Biochemist: The target is a transcriptional regulator from Microbacterium.

Target sequence: MILVRQEIGDVLRDFRQQQGQTLRQVASRASVALGYLSEVERGQKEVSSEILASVTEALGVSMAEVMRRVGDRLAVLEGIEDAFPDVVPDDLVAEVEPELSLR

Starting binder: MSFVARHFFLKYYRNILNSPDFSSEQQEEYEDRVDAAMRRFPGDDSPEALDVIERYAVAVLEEIFPEIEFLEELARSIRAAFVFLKRALSQ

Predicted starting complex, target first:
């Protein structure tokens, strides 16, 4: 399943990392809790339009650019989703070595 | 990793760990740690990068779920997901 909130979070994190800003720096500038922004970037929280506007302003990027990149990512994922079955084939699981942990 | 590799691994991980035997906290911790590791290799879907992430994902699985009686089966399923990703991303 493709979740829009995950793609929004990924795009926000990509801009932040590209700009060399820490999560704490962006959260402070956007006046949001550090833990909340972390959950937004990981796609575990839906972000309101108001909070998204504050975060994009803190990142110095337009909301239109964020949403354009989200749309581009969704188009790619929707175009290839059928090539990736929902589960790994059972015969492949049976062929893999039982134990290759780092222990 | 590219966003494509991360997206499909998280899809397979969630299906593998979709069981009442796992707490929501265990599932969140696993996802957070493996996702963070994948983001340390931005845009790098090479077999070598995928091998590093696979080994880490199995190690994290064994750390978070040490008491699960089917742990080796889960580790095998995780490794199979990475084998499949390597093949699919290589065409």

Structural biologist: Every structure and change in binding here is predicted, not measured.

Biochemist: The first trial is R6K/D32E/A80D. Binder Arg6 sits near target Arg73, Asp32 grazes target Arg42, and Ala80 rests against target Leu92 and Val93. Does predicted binding strengthen over the parent, our starting design?

Structural biologist: No, it weakens, so the parent stays. No reliable pose emerges. A charge beside two hydrophobic side chains may be costly, but A80D isn't tested alone.

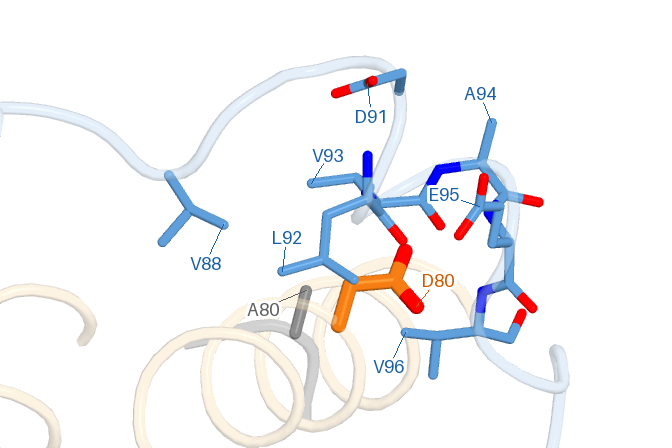
A80D overlaid on the parent's pose near target Leu92 and Val93, with the old side chain gray, the new one orange and target residues blue. In every panel, a dashed line is a polar contact in that particular model; the text counts only contacts that most of the models share.

Biochemist: In binder helix 1, Tyr12 hydrogen-bonds to the target's Pro85 backbone and lies along Pro85 through Val88. Does Y12Q leave modelled binding better or worse?

Structural biologist: Neither; it looks about equal, and Tyr12 stays. The variant's placement is uncertain, so contacts can't explain why.

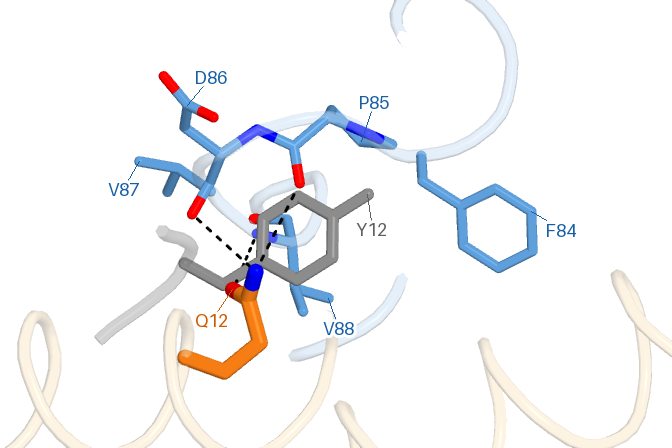
Y12Q beside target Pro85 through Val88.

Biochemist: Binder Phe3 touches target Arg73, Val76 and Leu77, while binder Val83 meets target Leu92, which binder Arg87 only brushes. Does F3Q/V83I/R87Y give the target a stronger predicted partner?

Structural biologist: No, a weaker one, and it is dropped. Losing Phe3's hydrophobic contact could matter, but with three edits and no dependable pose, that is a guess.

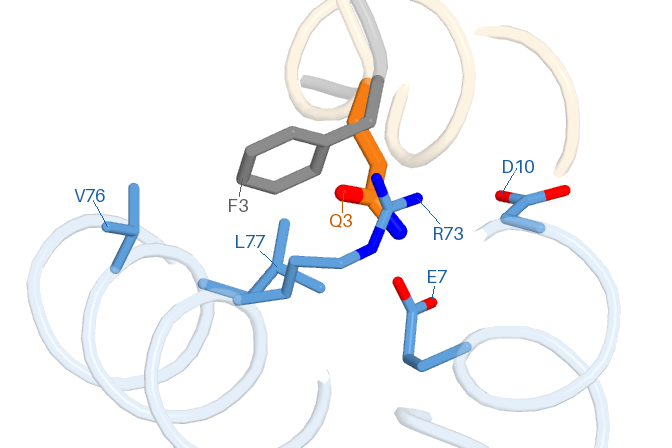
F3Q overlaid on the parent's pose near target Arg73, Val76 and Leu77.

Biochemist: Phe8, in binder helix 1, nestles against target Leu77, Ile80 and Phe84. Would you keep F8Y or drop it?

Structural biologist: Keep it; predicted binding improves. Tyr8 retains target Leu77 and Phe84, though not Ile80. Elsewhere, binder Arg14 and Glu28 engage target Arg42, while helix 4 loses some packing. The added hydroxyl may favor a slightly different seating.

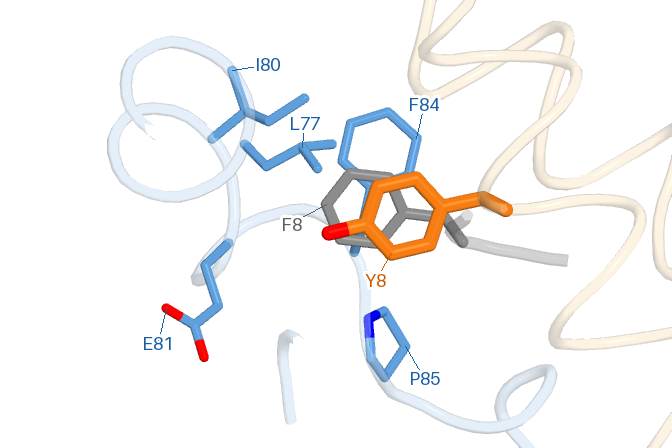
F8Y among target Leu77, Ile80 and Phe84.

Biochemist: Binder Lys11 forms a salt bridge with target Asp86 and a hydrogen bond to the target's Met1 backbone. Does computed binding rise after K11E?

Structural biologist: No, it falls sharply, so Lys11 stays. The pose is unresolved, but glutamate would probably repel Asp86, and it cannot donate that hydrogen bond.

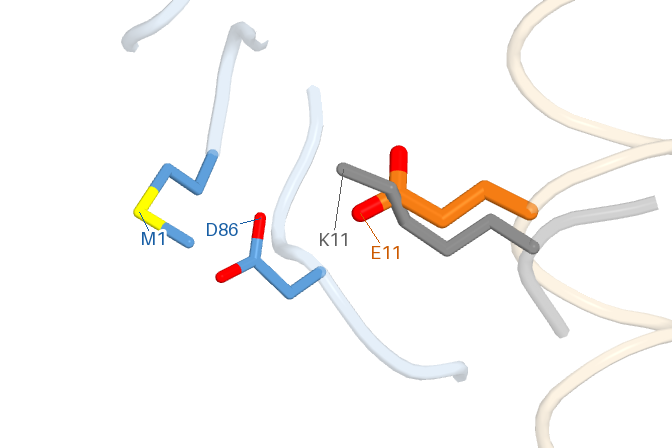
K11E near target Met1 and Asp86.

Biochemist: Binder Tyr12 lines the target's Pro85 loop, and Arg39, in helix 2, bonds with target Asp10, Asp14 and Gln17. Is Y12W/R39A predicted to bind worse than the parent?

Structural biologist: No, they're comparable, and the parent stays. Trp12 keeps the backbone hydrogen bond and reaches target Phe84, while Ala39 makes no lasting contact. New links, including binder Arg14 to target Asp10, may offset the loss.

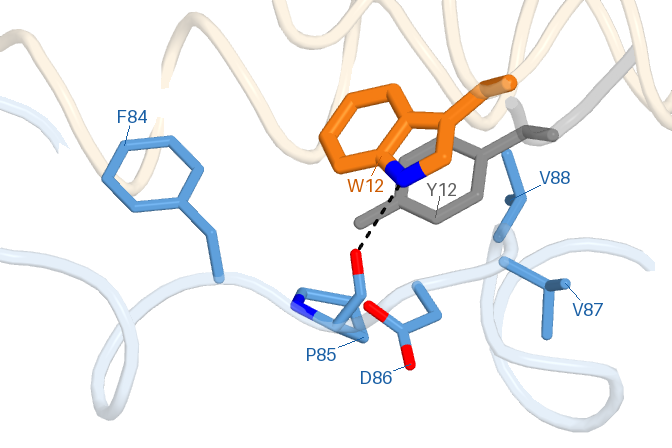
Y12W beside target Phe84 through Val88.

Biochemist: Glu28, in binder helix 2, forms a salt bridge with target Arg42. Does E28S bring stronger predicted binding?

Structural biologist: Yes, and it becomes the parent. Ser28 hydrogen-bonds to target Ser38, as does the backbone of binder Ser24, and binder Arg14 trades target Arg42 for Asp10. A smaller polar residue may let the helix settle against Ser38.

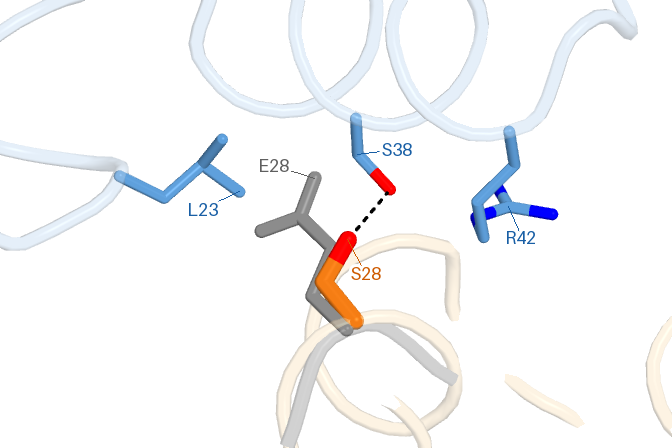
E28S near target Ser38 and Arg42, with the old binder overlaid on the new pose.

Biochemist: Binder Asp35 pairs with target Arg13 but lies near target Asp14, and Ser77, in helix 4, skims target Val93. Does D35T/S77R leave modelled binding better or worse?

Structural biologist: Far better, so both edits carry forward. Thr35 and the binder's Asp32 backbone hydrogen-bond to target Gln17, and Arg77 leans on Val93. Relieved repulsion from Asp14 and added packing are both plausible, but I can't separate them.

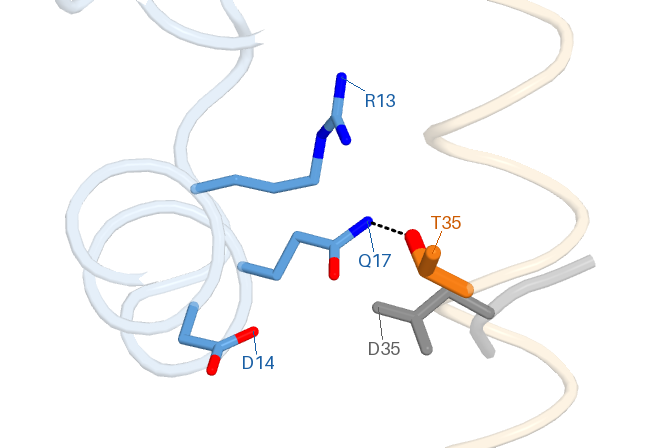
D35T near target Arg13, Asp14 and Gln17.

Biochemist: Binder Arg79 hydrogen-bonds to the target's Glu97 backbone and touches its Glu99. Does R79K make a stronger predicted partner?

Structural biologist: No, an equivalent one, so Arg79 stays. Lys79 only grazes target Val96 and Leu100, suggesting that the arginine's contacts add little.

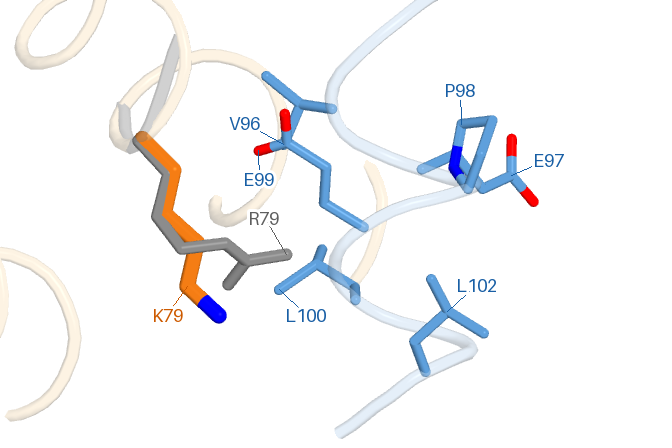
R79K beside target Val96 through Leu100.

Biochemist: Binder Tyr8 touches target Leu77 and Phe84, and binder Asp32 pairs with target Arg13 and Arg16. The binder's own Phe84 meets target Phe84, Pro85, Pro89 and Leu92. Keep or drop Y8M/D32N/F84Y?

Structural biologist: Drop it; predicted binding suffers badly. The pose shifts: Met8 meets target Ile80 and Phe84, Asn32 meets target Gln44, and Tyr84 exchanges target Phe84 for Val88. Losing the salt bridges or Tyr8's ring could contribute, though neither is isolated.

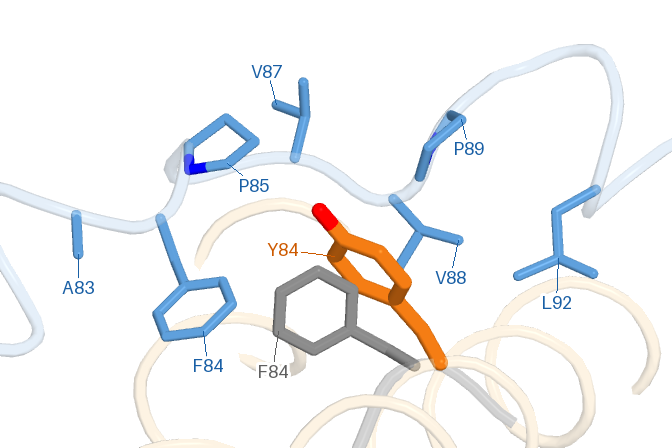
F84Y among target Phe84, Pro85, Val88, Pro89 and Leu92.

Biochemist: Pro66, in a binder loop, has no stable target contact, and Glu72, in helix 4, just reaches target Leu102. Does computed binding rise after P66N/E72P?

Structural biologist: No, it falls, and the parent stays. Asn66 remains off the interface and Pro72 brushes target Leu100, which explains little. Removing a loop proline and putting one in a helix may disturb the binder's shape.

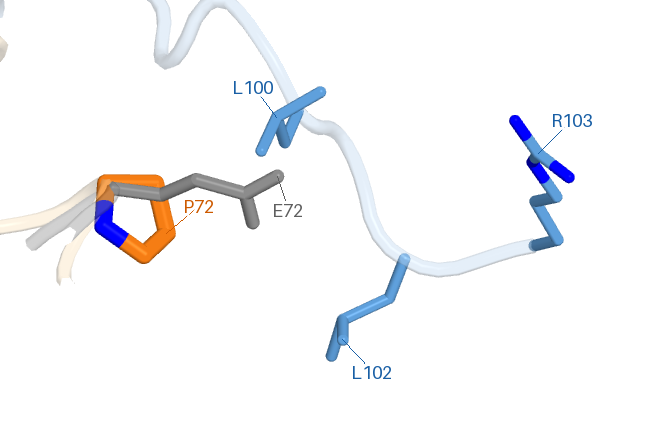
E72P near target Leu100 and Leu102.

Biochemist: Binder Ser28 bonds to target Ser38, Glu31 pairs with target Arg13 and touches target Arg42, and Arg79 holds the target's Glu97 backbone. Is S28G/E31A/R79K predicted to bind worse than the parent?

Structural biologist: Yes, far worse, so it goes. All three new residues make only glancing contact. Since R79K alone changes little, the lost polar contacts of helix 2 are the likelier cause, and glycine may also loosen that helix.

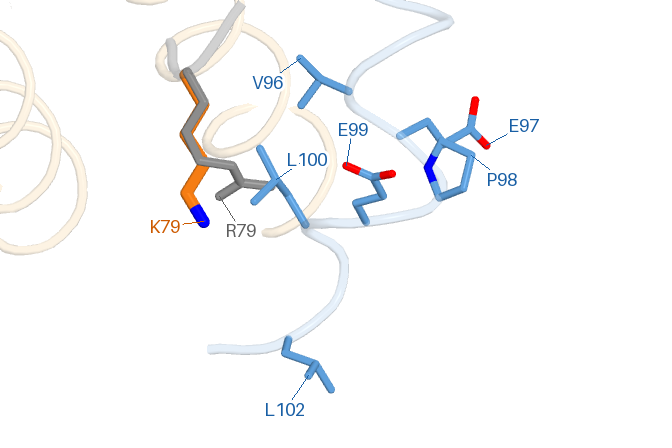
R79K near target Val96, Glu97 and Leu102.

Biochemist: Asn15, in binder helix 1, lightly touches target Val87. Does N15L bring stronger modelled binding?

Structural biologist: No, it weakens, and Asn15 stays. Leu15 merely skims target Asp86 and Val87, and binder Lys11 loses its bond to target Met1. The leucine probably finds too little surface to bury itself against.

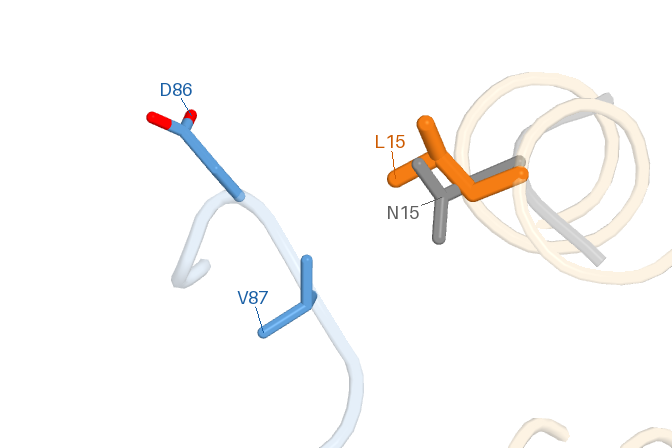
N15L beside target Asp86 and Val87.

Biochemist: Binder Tyr12 still bonds to the target's Pro85 backbone and lies along Asp86 through Val88. On this parent, does Y12Q leave predicted binding better or worse?

Structural biologist: Far worse, so Tyr12 stays. Gln12 keeps only target Val88, and binder Tyr8 and Ser24 also lose contacts. The same edit is neutral in the starting design, so the ring's value seems to depend on the surrounding interface.

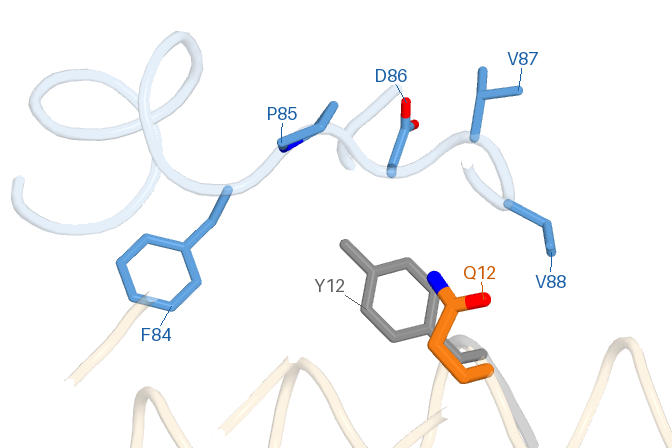
Y12Q near target Pro85, Asp86, Val87 and Val88.

Biochemist: Glu62, in binder helix 3, grazes target Leu102. Does E62Q give the target a stronger predicted partner?

Structural biologist: No, an equivalent one, and it isn't kept. Gln62 has no persistent contact, so this position is probably peripheral.

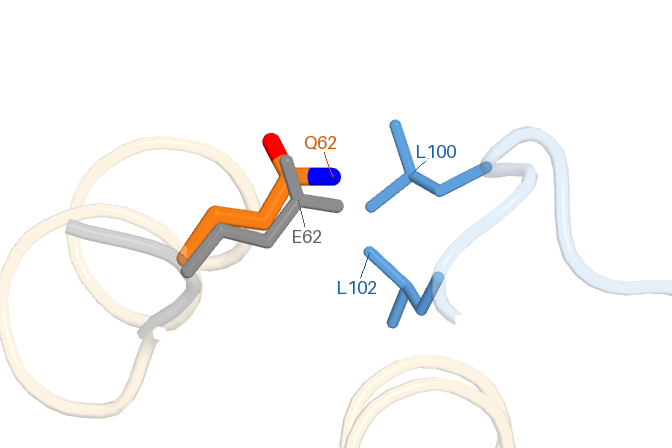
E62Q near target Leu100 and Leu102.

Biochemist: Binder Tyr12 lines the target's Pro85 loop, Glu31 lies against target Arg13 and Arg42, and Val83 touches target Leu92. Would you keep Y12W/E31K/V83A?

Structural biologist: Drop it; predicted binding suffers greatly, and no trustworthy pose emerges. Trp12 is tolerated in an earlier combination, so I suspect lysine facing two arginines, or reduced packing against Leu92.

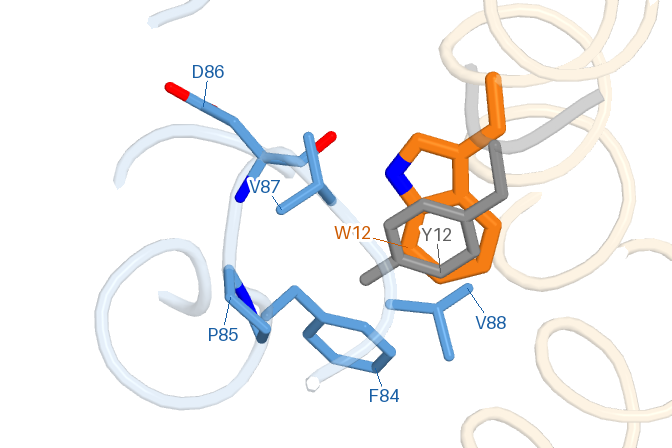
Y12W overlaid on the parent's pose beside target Phe84 through Val88.

Biochemist: Binder Leu17, in helix 1, and Phe70, in a loop, make no lasting target contact. Binder Phe84 sits against target Phe84, Pro85, Pro89 and Leu92. Does computed binding rise after L17A/F70D/F84L?

Structural biologist: Yes, it rises, and all three are kept. Ala17 and Asp70 stay off the interface, while Leu84 meets target Pro85 and Val88. Binder Val4 gains target Phe84 and binder Tyr12 regains packing against Pro85, although Tyr8 loses target Leu77. The smaller leucine may let the target loop fit more snugly, but no single edit can take the credit.

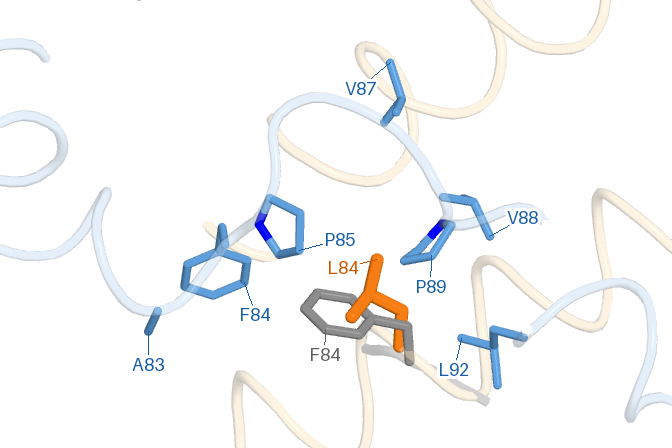
F84L among target Phe84, Pro85, Val88 and Leu92.

Biochemist: Which design is best overall?

Structural biologist: The one carrying F8Y/L17A/E28S/D35T/F70D/S77R/F84L. It is predicted to bind far better than the start, with a confidently modelled interface.

Final binder: MSFVARHYFLKYYRNIANSPDFSSEQQSEYEDRVTAAMRRFPGDDSPEALDVIERYAVAVLEEIFPEIEDLEELARRIRAAFVLLKRALSQ

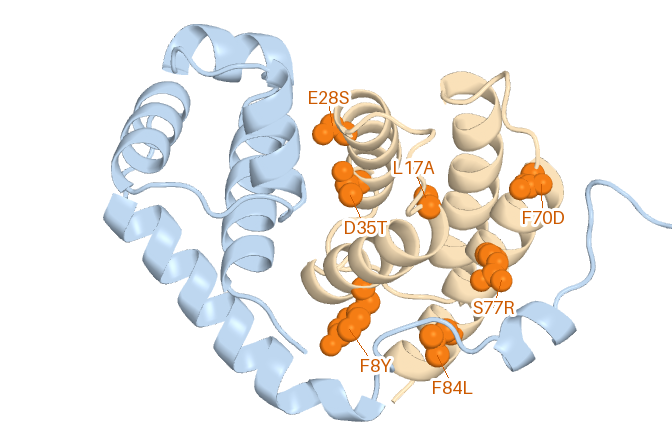
The final complex, with the target pale blue, the binder pale orange and side chains that differ from the start as orange spheres.

Biochemist: What does this target want from a binder?

Structural biologist: The predictions favor hydrophobic cover from target Val76 through Val93. Binder helix 1 supplies Phe3, Val4 and tyrosines at 8 and 12, with a positive Lys11 for target Asp86. Helix 4 adds the compact nonpolar Ala80, Val83 and Leu84, plus Arg77, which reaches target Val93 and Asp90.

On binder helix 2 they favor polar matching: small hydrogen-bonding residues at 28 and 35 for target Ser38 and Gln17, and acids at 31 and 32 for target Arg13, Arg16 and Arg42.

They argue against an acid at binder position 11, leucine at 15 and, in the refined interface, glutamine at 12. Less certainly, because those edits come in groups, they disfavor a polar residue at 3, a charge at 80, proline in helix 4 and removing the acids at 31 and 32.